# A nanobody against the putative flagellar protein FlgN

The starting design is a 119-residue nanobody, modelled against the helices of a putative FlgN from Heliorestis.

Target sequence: MMKNFEIAPSIASEQGNAREDLFKRLQSVMKMQCQIFKGLSSLAKSKEKALVEANIQEIKKLTEAENMLITQSGQVESLRQKVTEELLLHLGASTEQQQTVSEMLPYLPEPWRPQLLELVEDLQNSIDLLCKQNETNSQLIHQSLEFCQHFHELLRDVGDEEFTYSPHQSPRNAPVESSRRANIFNKKI

Starting nanobody: QVKLQESGGGLVQPGESLTLSCAVSVRILSNSSLGWYRQAPGKQREMVASILSDDFTIYLDSVKGRFTVSRDNTKNTVKLQMNSLKPEDTAIYYCNAQSLRGGEFHLYWGQGTQVTVSS

Modelled complex:
Amino acid sequence: MMKNFEIAPSIASEQGNAREDLFKRLQSVMKMQCQIFKGLSSLAKSKEKALVEANIQEIKKLTEAENMLITQSGQVESLRQKVTEELLLHLGASTEQQQTVSEMLPYLPEPWRPQLLELVEDLQNSIDLLCKQNETNSQLIHQSLEFCQHFHELLRDVGDEEFTYSPHQSPRNAPVESSRRANIFNKKI
Amino acid sequence: QVKLQESGGGLVQPGESLTLSCAVSVRILSNSSLGWYRQAPGKQREMVASILSDDFTIYLDSVKGRFTVSRDNTKNTVKLQMNSLKPEDTAIYYCNAQSLRGGEFHLYWGQGTQVTVSS
Repeated sequence: MMKNFEIAPSIASEQGNAREDLFKRLQSVMKMQCQIFKGLSSLAKSKEKALVEANIQEIKKLTEAENMLITQSGQVESLRQKVTEELLLHLGASTEQQQTVSEMLPYLPEPWRPQLLELVEDLQNSIDLLCKQNETNSQLIHQSLEFCQHFHELLRDVGDEEFTYSPHQSPRNAPVESSRRANIFNKKI
Repeated sequence: QVKLQESGGGLVQPGESLTLSCAVSVRILSNSSLGWYRQAPGKQREMVASILSDDFTIYLDSVKGRFTVSRDNTKNTVKLQMNSLKPEDTAIYYCNAQSLRGGEFHLYWGQGTQVTVSS
């Protein structure tokens, strides 16, 4: 629970405008959200290249960075929700948790509306870019999984649990057991 | 290369204060979002405080009013002043820089410094 966004009365009253301070906090949180989504899009674009090149180490590195940004995104969204609720309370608006930007706009003073709408547009554009890049990567991962499954069927070695080798047999026989690798691919999509 | 190096961690009693410091490369400071994250055992890394490129600060709710993030561009440092420390503040604290330049995202972490508040 993020009750601590409520400003101690002594600080807020000395500055004289708790509502303006809350709006500035909302703007900063939303700018951080935009930066996070743009960062995720940049990582996803790098991941597309790594997927095309089958660079497994780079894919792993990029996925770890993505997971960190996704976790950060959740924390920042929680902050945005709490700041939004606190701002709406100071504006005399509904306290329901499911406030959309459209529902908040009528309560905002005139100078703040266009500022918030600009941030919403930037955020929406950032999300749309990320979604488009993620769809591309999902298709590449799915194609790779289908290719791996086809190859495993073609290379199914009857009775080679002993892993007897010749120069023609690939090292894939020993570590190509697909249970964990398939789970990793399925989980990522 | 951007390098981040934390200092100032340690063992303290509840209610005491610590100042963490992070030496930051000059290249990253002018165009970066800088911050402090922490990771307690068995938990995911979480943002504690962030200072944005326009110098606006954001804090985790549980530390607001107790912690202050600041930066000094002349010394290329980012600091976290931690007052009224509690046992639940025990964690490894990481300095973080995030930069998006020319559409490329760069994420930098320090090595971490341990903060332990005895119960």

Numbering runs sequentially along each chain, without an antibody scheme. The nanobody's CDR2 lies by target K24, S28, V29 and M32, with its D54 forming a salt bridge to target K31. In CDR3, F105 rests against target G39, L43 and L69, while Q98 hydrogen-bonds to target Q72. Framework residues Y37, M47 and W109 also meet the target.

All structures and binding outcomes here are computational estimates, and none has been measured. Each trial mutates the template, meaning the best nanobody so far, and is compared with it.

## CDR2 and CDR3 along the helices

Q: What does F56Q/Q98Y do?

A: Predicted affinity decreases. Q56 only grazes target K24 and S28, where the phenylalanine lay. Y98 trades the hydrogen bond to target Q72 for packing against M32 and Q35, and nanobody L52 replaces M47 against target M32. Either mutation could be responsible, and neither is kept.

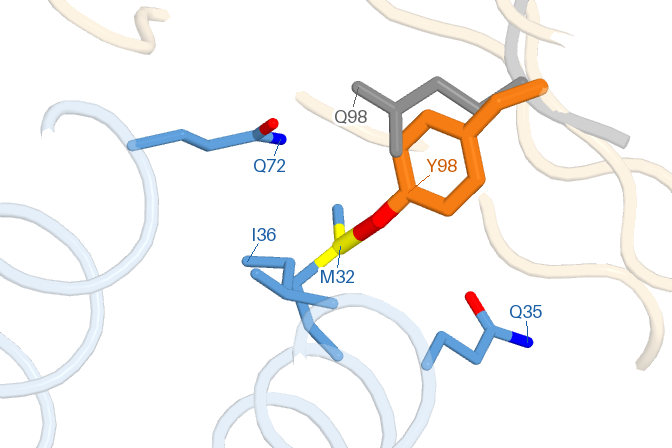
Q98Y near target M32, Q35 and Q72, with the old side chain gray, the new one orange and target residues blue. In every panel, a dashed line is a polar contact in that particular model; the description keeps to bonds found in a majority of the models.

Q: How does L100Q/L107K fare?

A: It is expected to reduce affinity sharply, and no reliable pose emerges. In the template, these CDR3 leucines lie against target K38 and brush target M68, respectively. A charged lysine may suit the methionine's surroundings poorly, though its effect is not isolated.

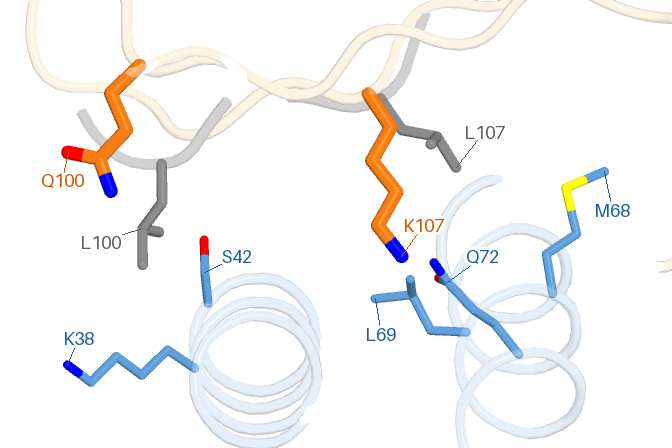
L100Q/L107K laid onto the template's pose, near target K38 and M68.

Q: What about L52Q/F56Y?

A: Predicted binding is essentially unchanged, so the template stays. Q52 meets target S28 more lightly than leucine did, while Y56 keeps a ring against target K24 and S28 and also reaches R25. This part of CDR2 seems to tolerate added polarity.

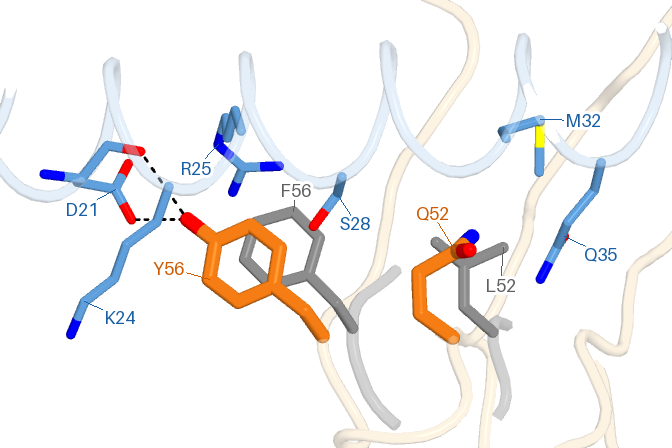
L52Q/F56Y beside target K24, R25, S28 and M32.

Q: What follows from I58Q/F105A?

A: The calculation strongly disfavors it and finds no dependable pose. I58 had covered target S28, V29 and M32, and F105 target G39, L43 and L69. A polar amide and a small methyl group probably cover these largely nonpolar patches poorly.

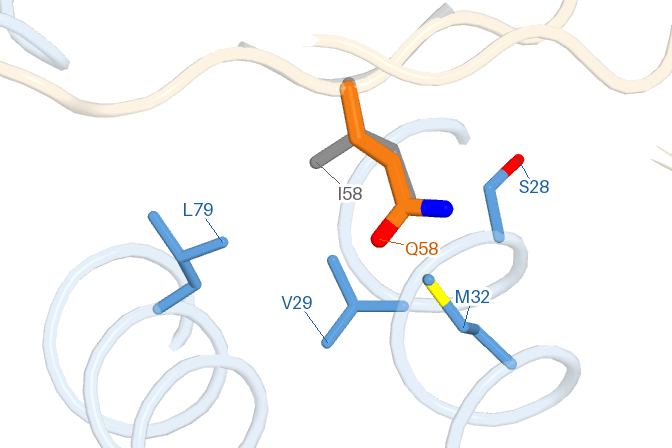
I58Q laid onto the template's pose, near target S28, V29 and M32.

Q: How does S33H/L100Y/F105S compare?

A: Predicted binding is greatly reduced, with the pose left uncertain. Larger side chains replace S33 in CDR1, near target Q35, and L100, beside target K38. Serine removes the ring at 105, a plausible but unisolated cause.

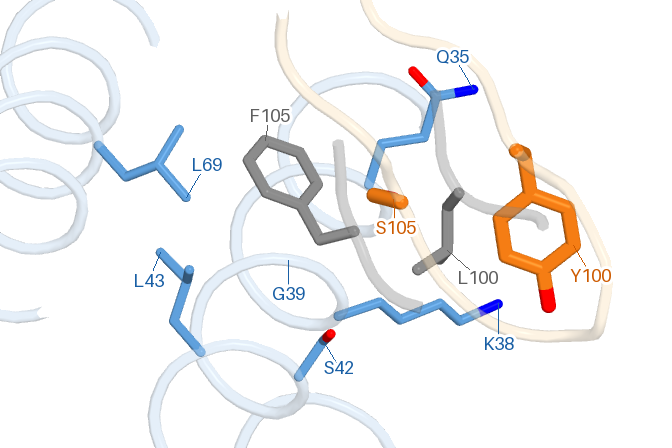
L100Y/F105S laid onto the template's pose, near target K38, G39, L43 and L69.

Q: And S50R/I58T/F105S?

A: This is predicted to diminish binding severely, again without a trustworthy pose. A long, charged arginine replaces a serine that just reached target M32, while 58 and 105 both become smaller and more polar. Any of these could upset nonpolar packing.

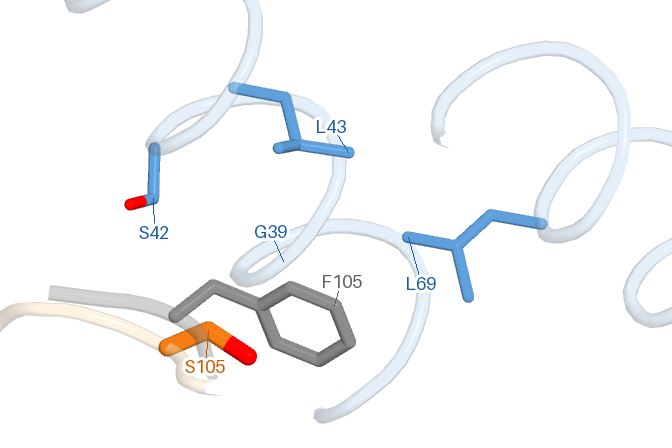
F105S laid onto the template's pose, near target G39, L43 and L69.

## Around target K31, M32 and K38

Q: What happens with F56D/L100D?

A: Predicted affinity increases greatly, and this becomes the template. Instead of resting on target K24 and S28, residue 56 now hydrogen-bonds to S28 and forms a salt bridge with K31. D100 gives up leucine's contact with target K38 and finds no stable partner. The new charge pairing is the likelier explanation, although the mutations come together.

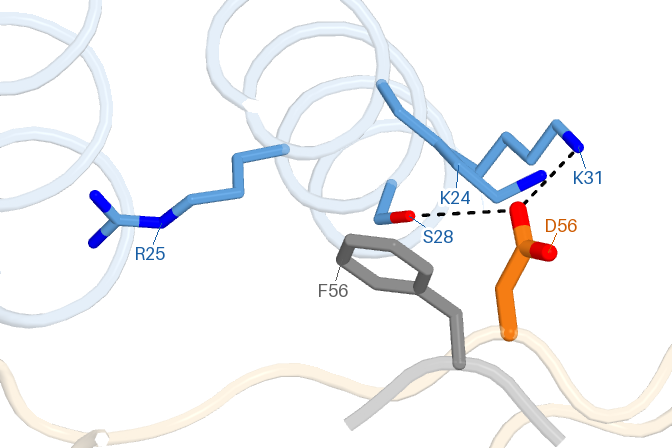
F56D among target K24, R25, S28 and K31.

Q: What is the effect of S33N/L52D/E104I?

A: It is expected to enhance affinity, and all three mutations carry forward. L52 lay against target K31 in the template; D52 forms a salt bridge with it, plausibly strengthening the acidic cluster. N33 retains serine's hydrogen bond to target Q35. I104 has no lasting contact, where glutamate skimmed target S42.

Hydrogen bonds also rearrange: nanobody D100 gains one to target S42, while D56 loses its bond to target S28 and the F105 backbone its bond to S42.

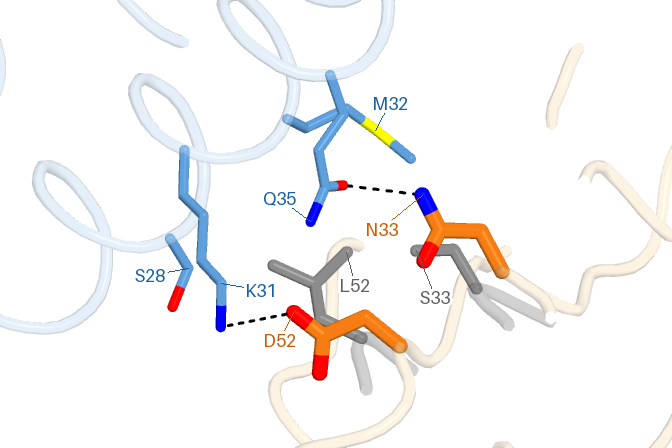
S33N/L52D near target K31, M32 and Q35.

Q: Where does I58V/D100I lead?

A: Predicted binding is improved, making this the new template. The smaller V58 still covers target S28, V29 and M32. I100 exchanges aspartate's hydrogen bond to target S42 for packing against K38, perhaps benefiting from the nonpolar stem of that lysine. Neither mutation can be credited alone.

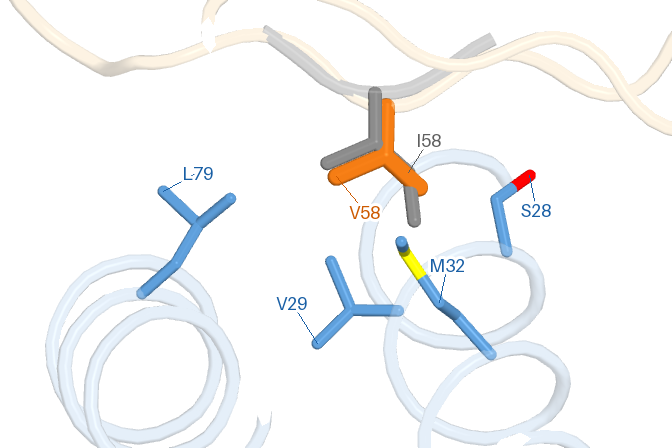
I58V against target S28, V29 and M32.

## CDR3 beside target S42 and L43

Q: What does G103S/F105N change?

A: Predicted affinity decreases steeply. S103 loses the backbone hydrogen bond that glycine made to target S42, and N105 keeps none of the ring's packing on target G39, L43 and L69. Nanobody I100 also leaves target K38, and D52 loses a hydrogen bond to target Q35, suggesting wider loosening. The template stands.

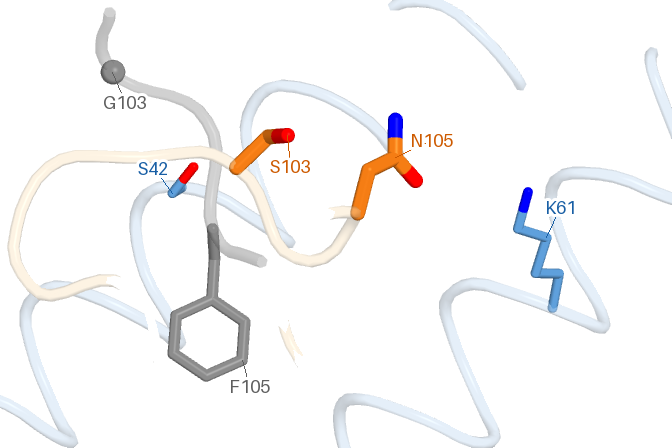
G103S/F105N near target S42 and K61, with the template laid onto the new pose.

Q: How does D52N/I100V/F105S turn out?

A: It is heavily disfavored by the calculation, and the pose shifts. Neutral N52 loses the salt bridge to target K31 and the hydrogen bond to Q35. V100 still meets target K38. S105 makes a backbone hydrogen bond to target S42 but leaves the nonpolar patch. The lost charge and lost ring may both contribute.

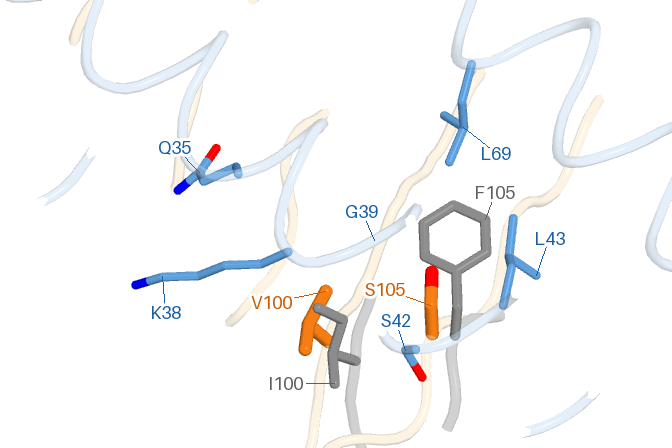
I100V/F105S near target K38, S42, L43 and L69.

## CDR2 over target M32

Q: What comes of S50W/V58Y?

A: Predicted binding is much reduced. W50 touches target M32, as serine did, and Y58 keeps valine's partners while adding a hydrogen bond to the backbone of target S28. These contacts do not explain the drop, though crowding by the large rings is possible.

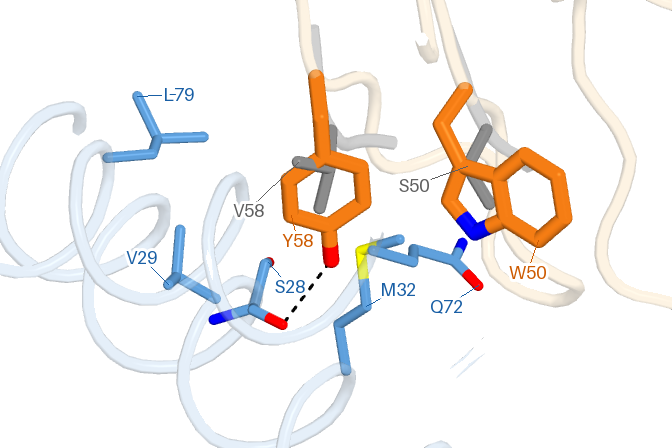
S50W/V58Y around target S28, V29 and M32.

Q: What about S50T/T57N?

A: Predicted affinity stays about level, and the template is retained. T50 sits against target M32 like the serine, and residue 57 remains at the fringe of target S28. Nanobody M47 gains contact with target V76, without evident benefit.

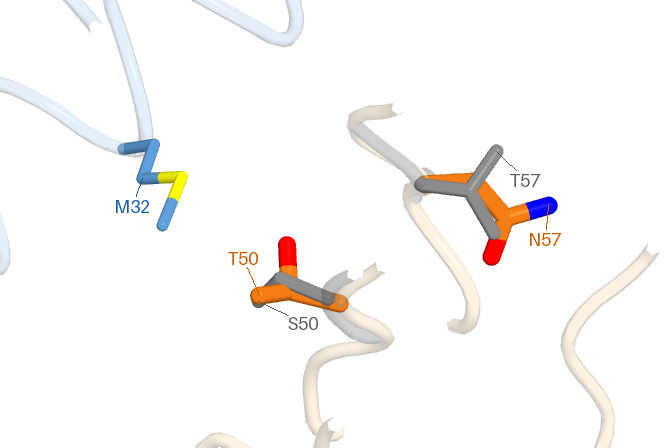
S50T/T57N near target M32.

## The M68 patch and the K31 cluster

Q: How does V58P/L107G perform?

A: It is expected to reduce affinity considerably. P58 keeps target S28 and M32 but loses V29, and proline may strain the backbone. G107 gives up leucine's packing on target A65 and M68, and nanobody Y37 also leaves that methionine. Thinner nonpolar coverage is a reasonable inference.

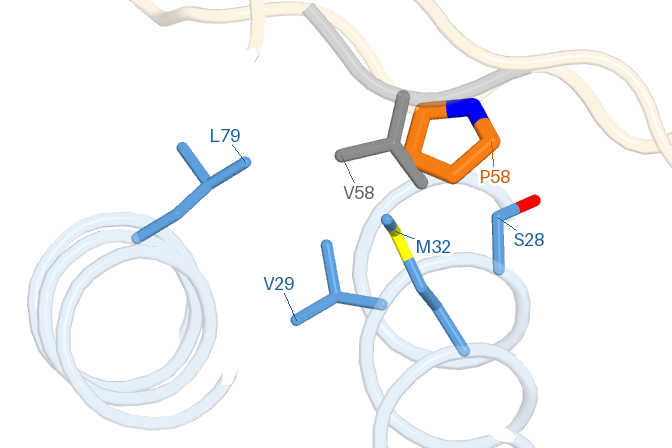
V58P beside target S28, V29 and M32.

Q: What results from D56N/L107K?

A: The pair is predicted to diminish binding drastically, and no credible pose is found. Asparagine lacks the charge that paired D56 with target K31, while lysine puts a charge where leucine covered target A65 and M68. Both trials containing L107K lose the pose, but each includes another mutation.

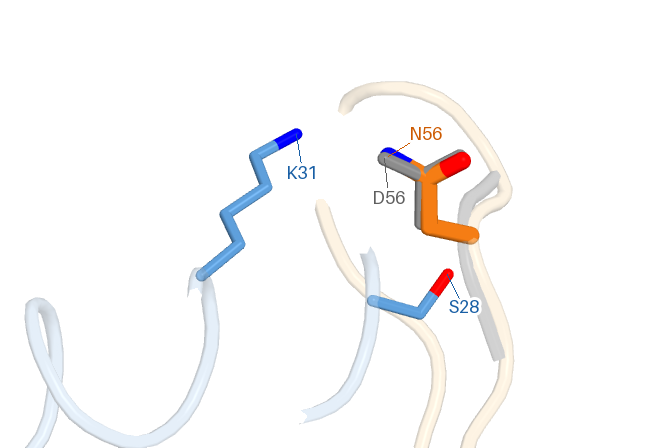
D56N laid onto the template's pose, near target S28 and K31.

Q: What does D52G/D56N/F105W do?

A: Predicted affinity falls substantially. W105 preserves the phenylalanine's contacts, reaches target A65 and makes a backbone hydrogen bond to S42, while N56 hydrogen-bonds to target S28. However, the salt bridges from positions 52 and 56 to target K31 vanish, as does that of unmutated D54. This loss probably dominates, leaving the tryptophan's own effect unresolved.

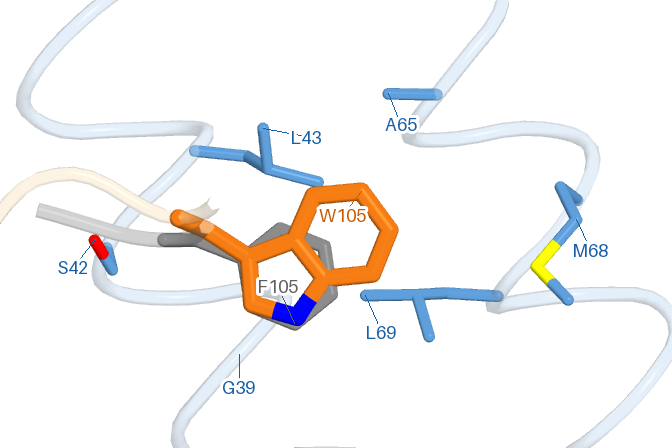
F105W among target G39, S42, L43, A65 and L69.

## What the predictions favor

The best design carries S33N/L52D/F56D/I58V/L100I/E104I. It has a confidently modelled interface and far better predicted binding than the start.

Final nanobody: QVKLQESGGGLVQPGESLTLSCAVSVRILSNSNLGWYRQAPGKQREMVASIDSDDDTVYLDSVKGRFTVSRDNTKNTVKLQMNSLKPEDTAIYYCNAQSIRGGIFHLYWGQGTQVTVSS

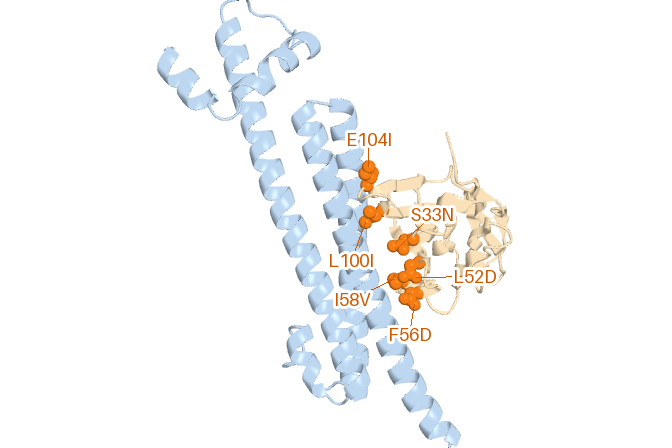
The final complex, with the target pale blue, the nanobody pale orange and side chains that differ from the start as orange spheres.

Because mutations come in groups, individual preferences remain inferences. The predictions favor acidic residues at nanobody positions 52, 54 and 56 around target K31, next to compact nonpolar packing: valine or isoleucine at 58 over target V29 and M32, and a small serine or threonine at 50.

In CDR3, they favor phenylalanine at 105 over target G39, L43 and L69, leucine at 107 against A65 and M68, and glycine at 103 beside S42. Position 100 is more permissive, with isoleucine against target K38 in the best design. Nanobody N33 supplies a hydrogen bond to target Q35, and Y37 and Q98 bond to target Q72.

The changes to avoid, on these calculations, are neutralizing the acidic cluster, putting small or polar residues at 105, placing lysine or glycine at 107, and crowding positions 50 and 58 with large side chains.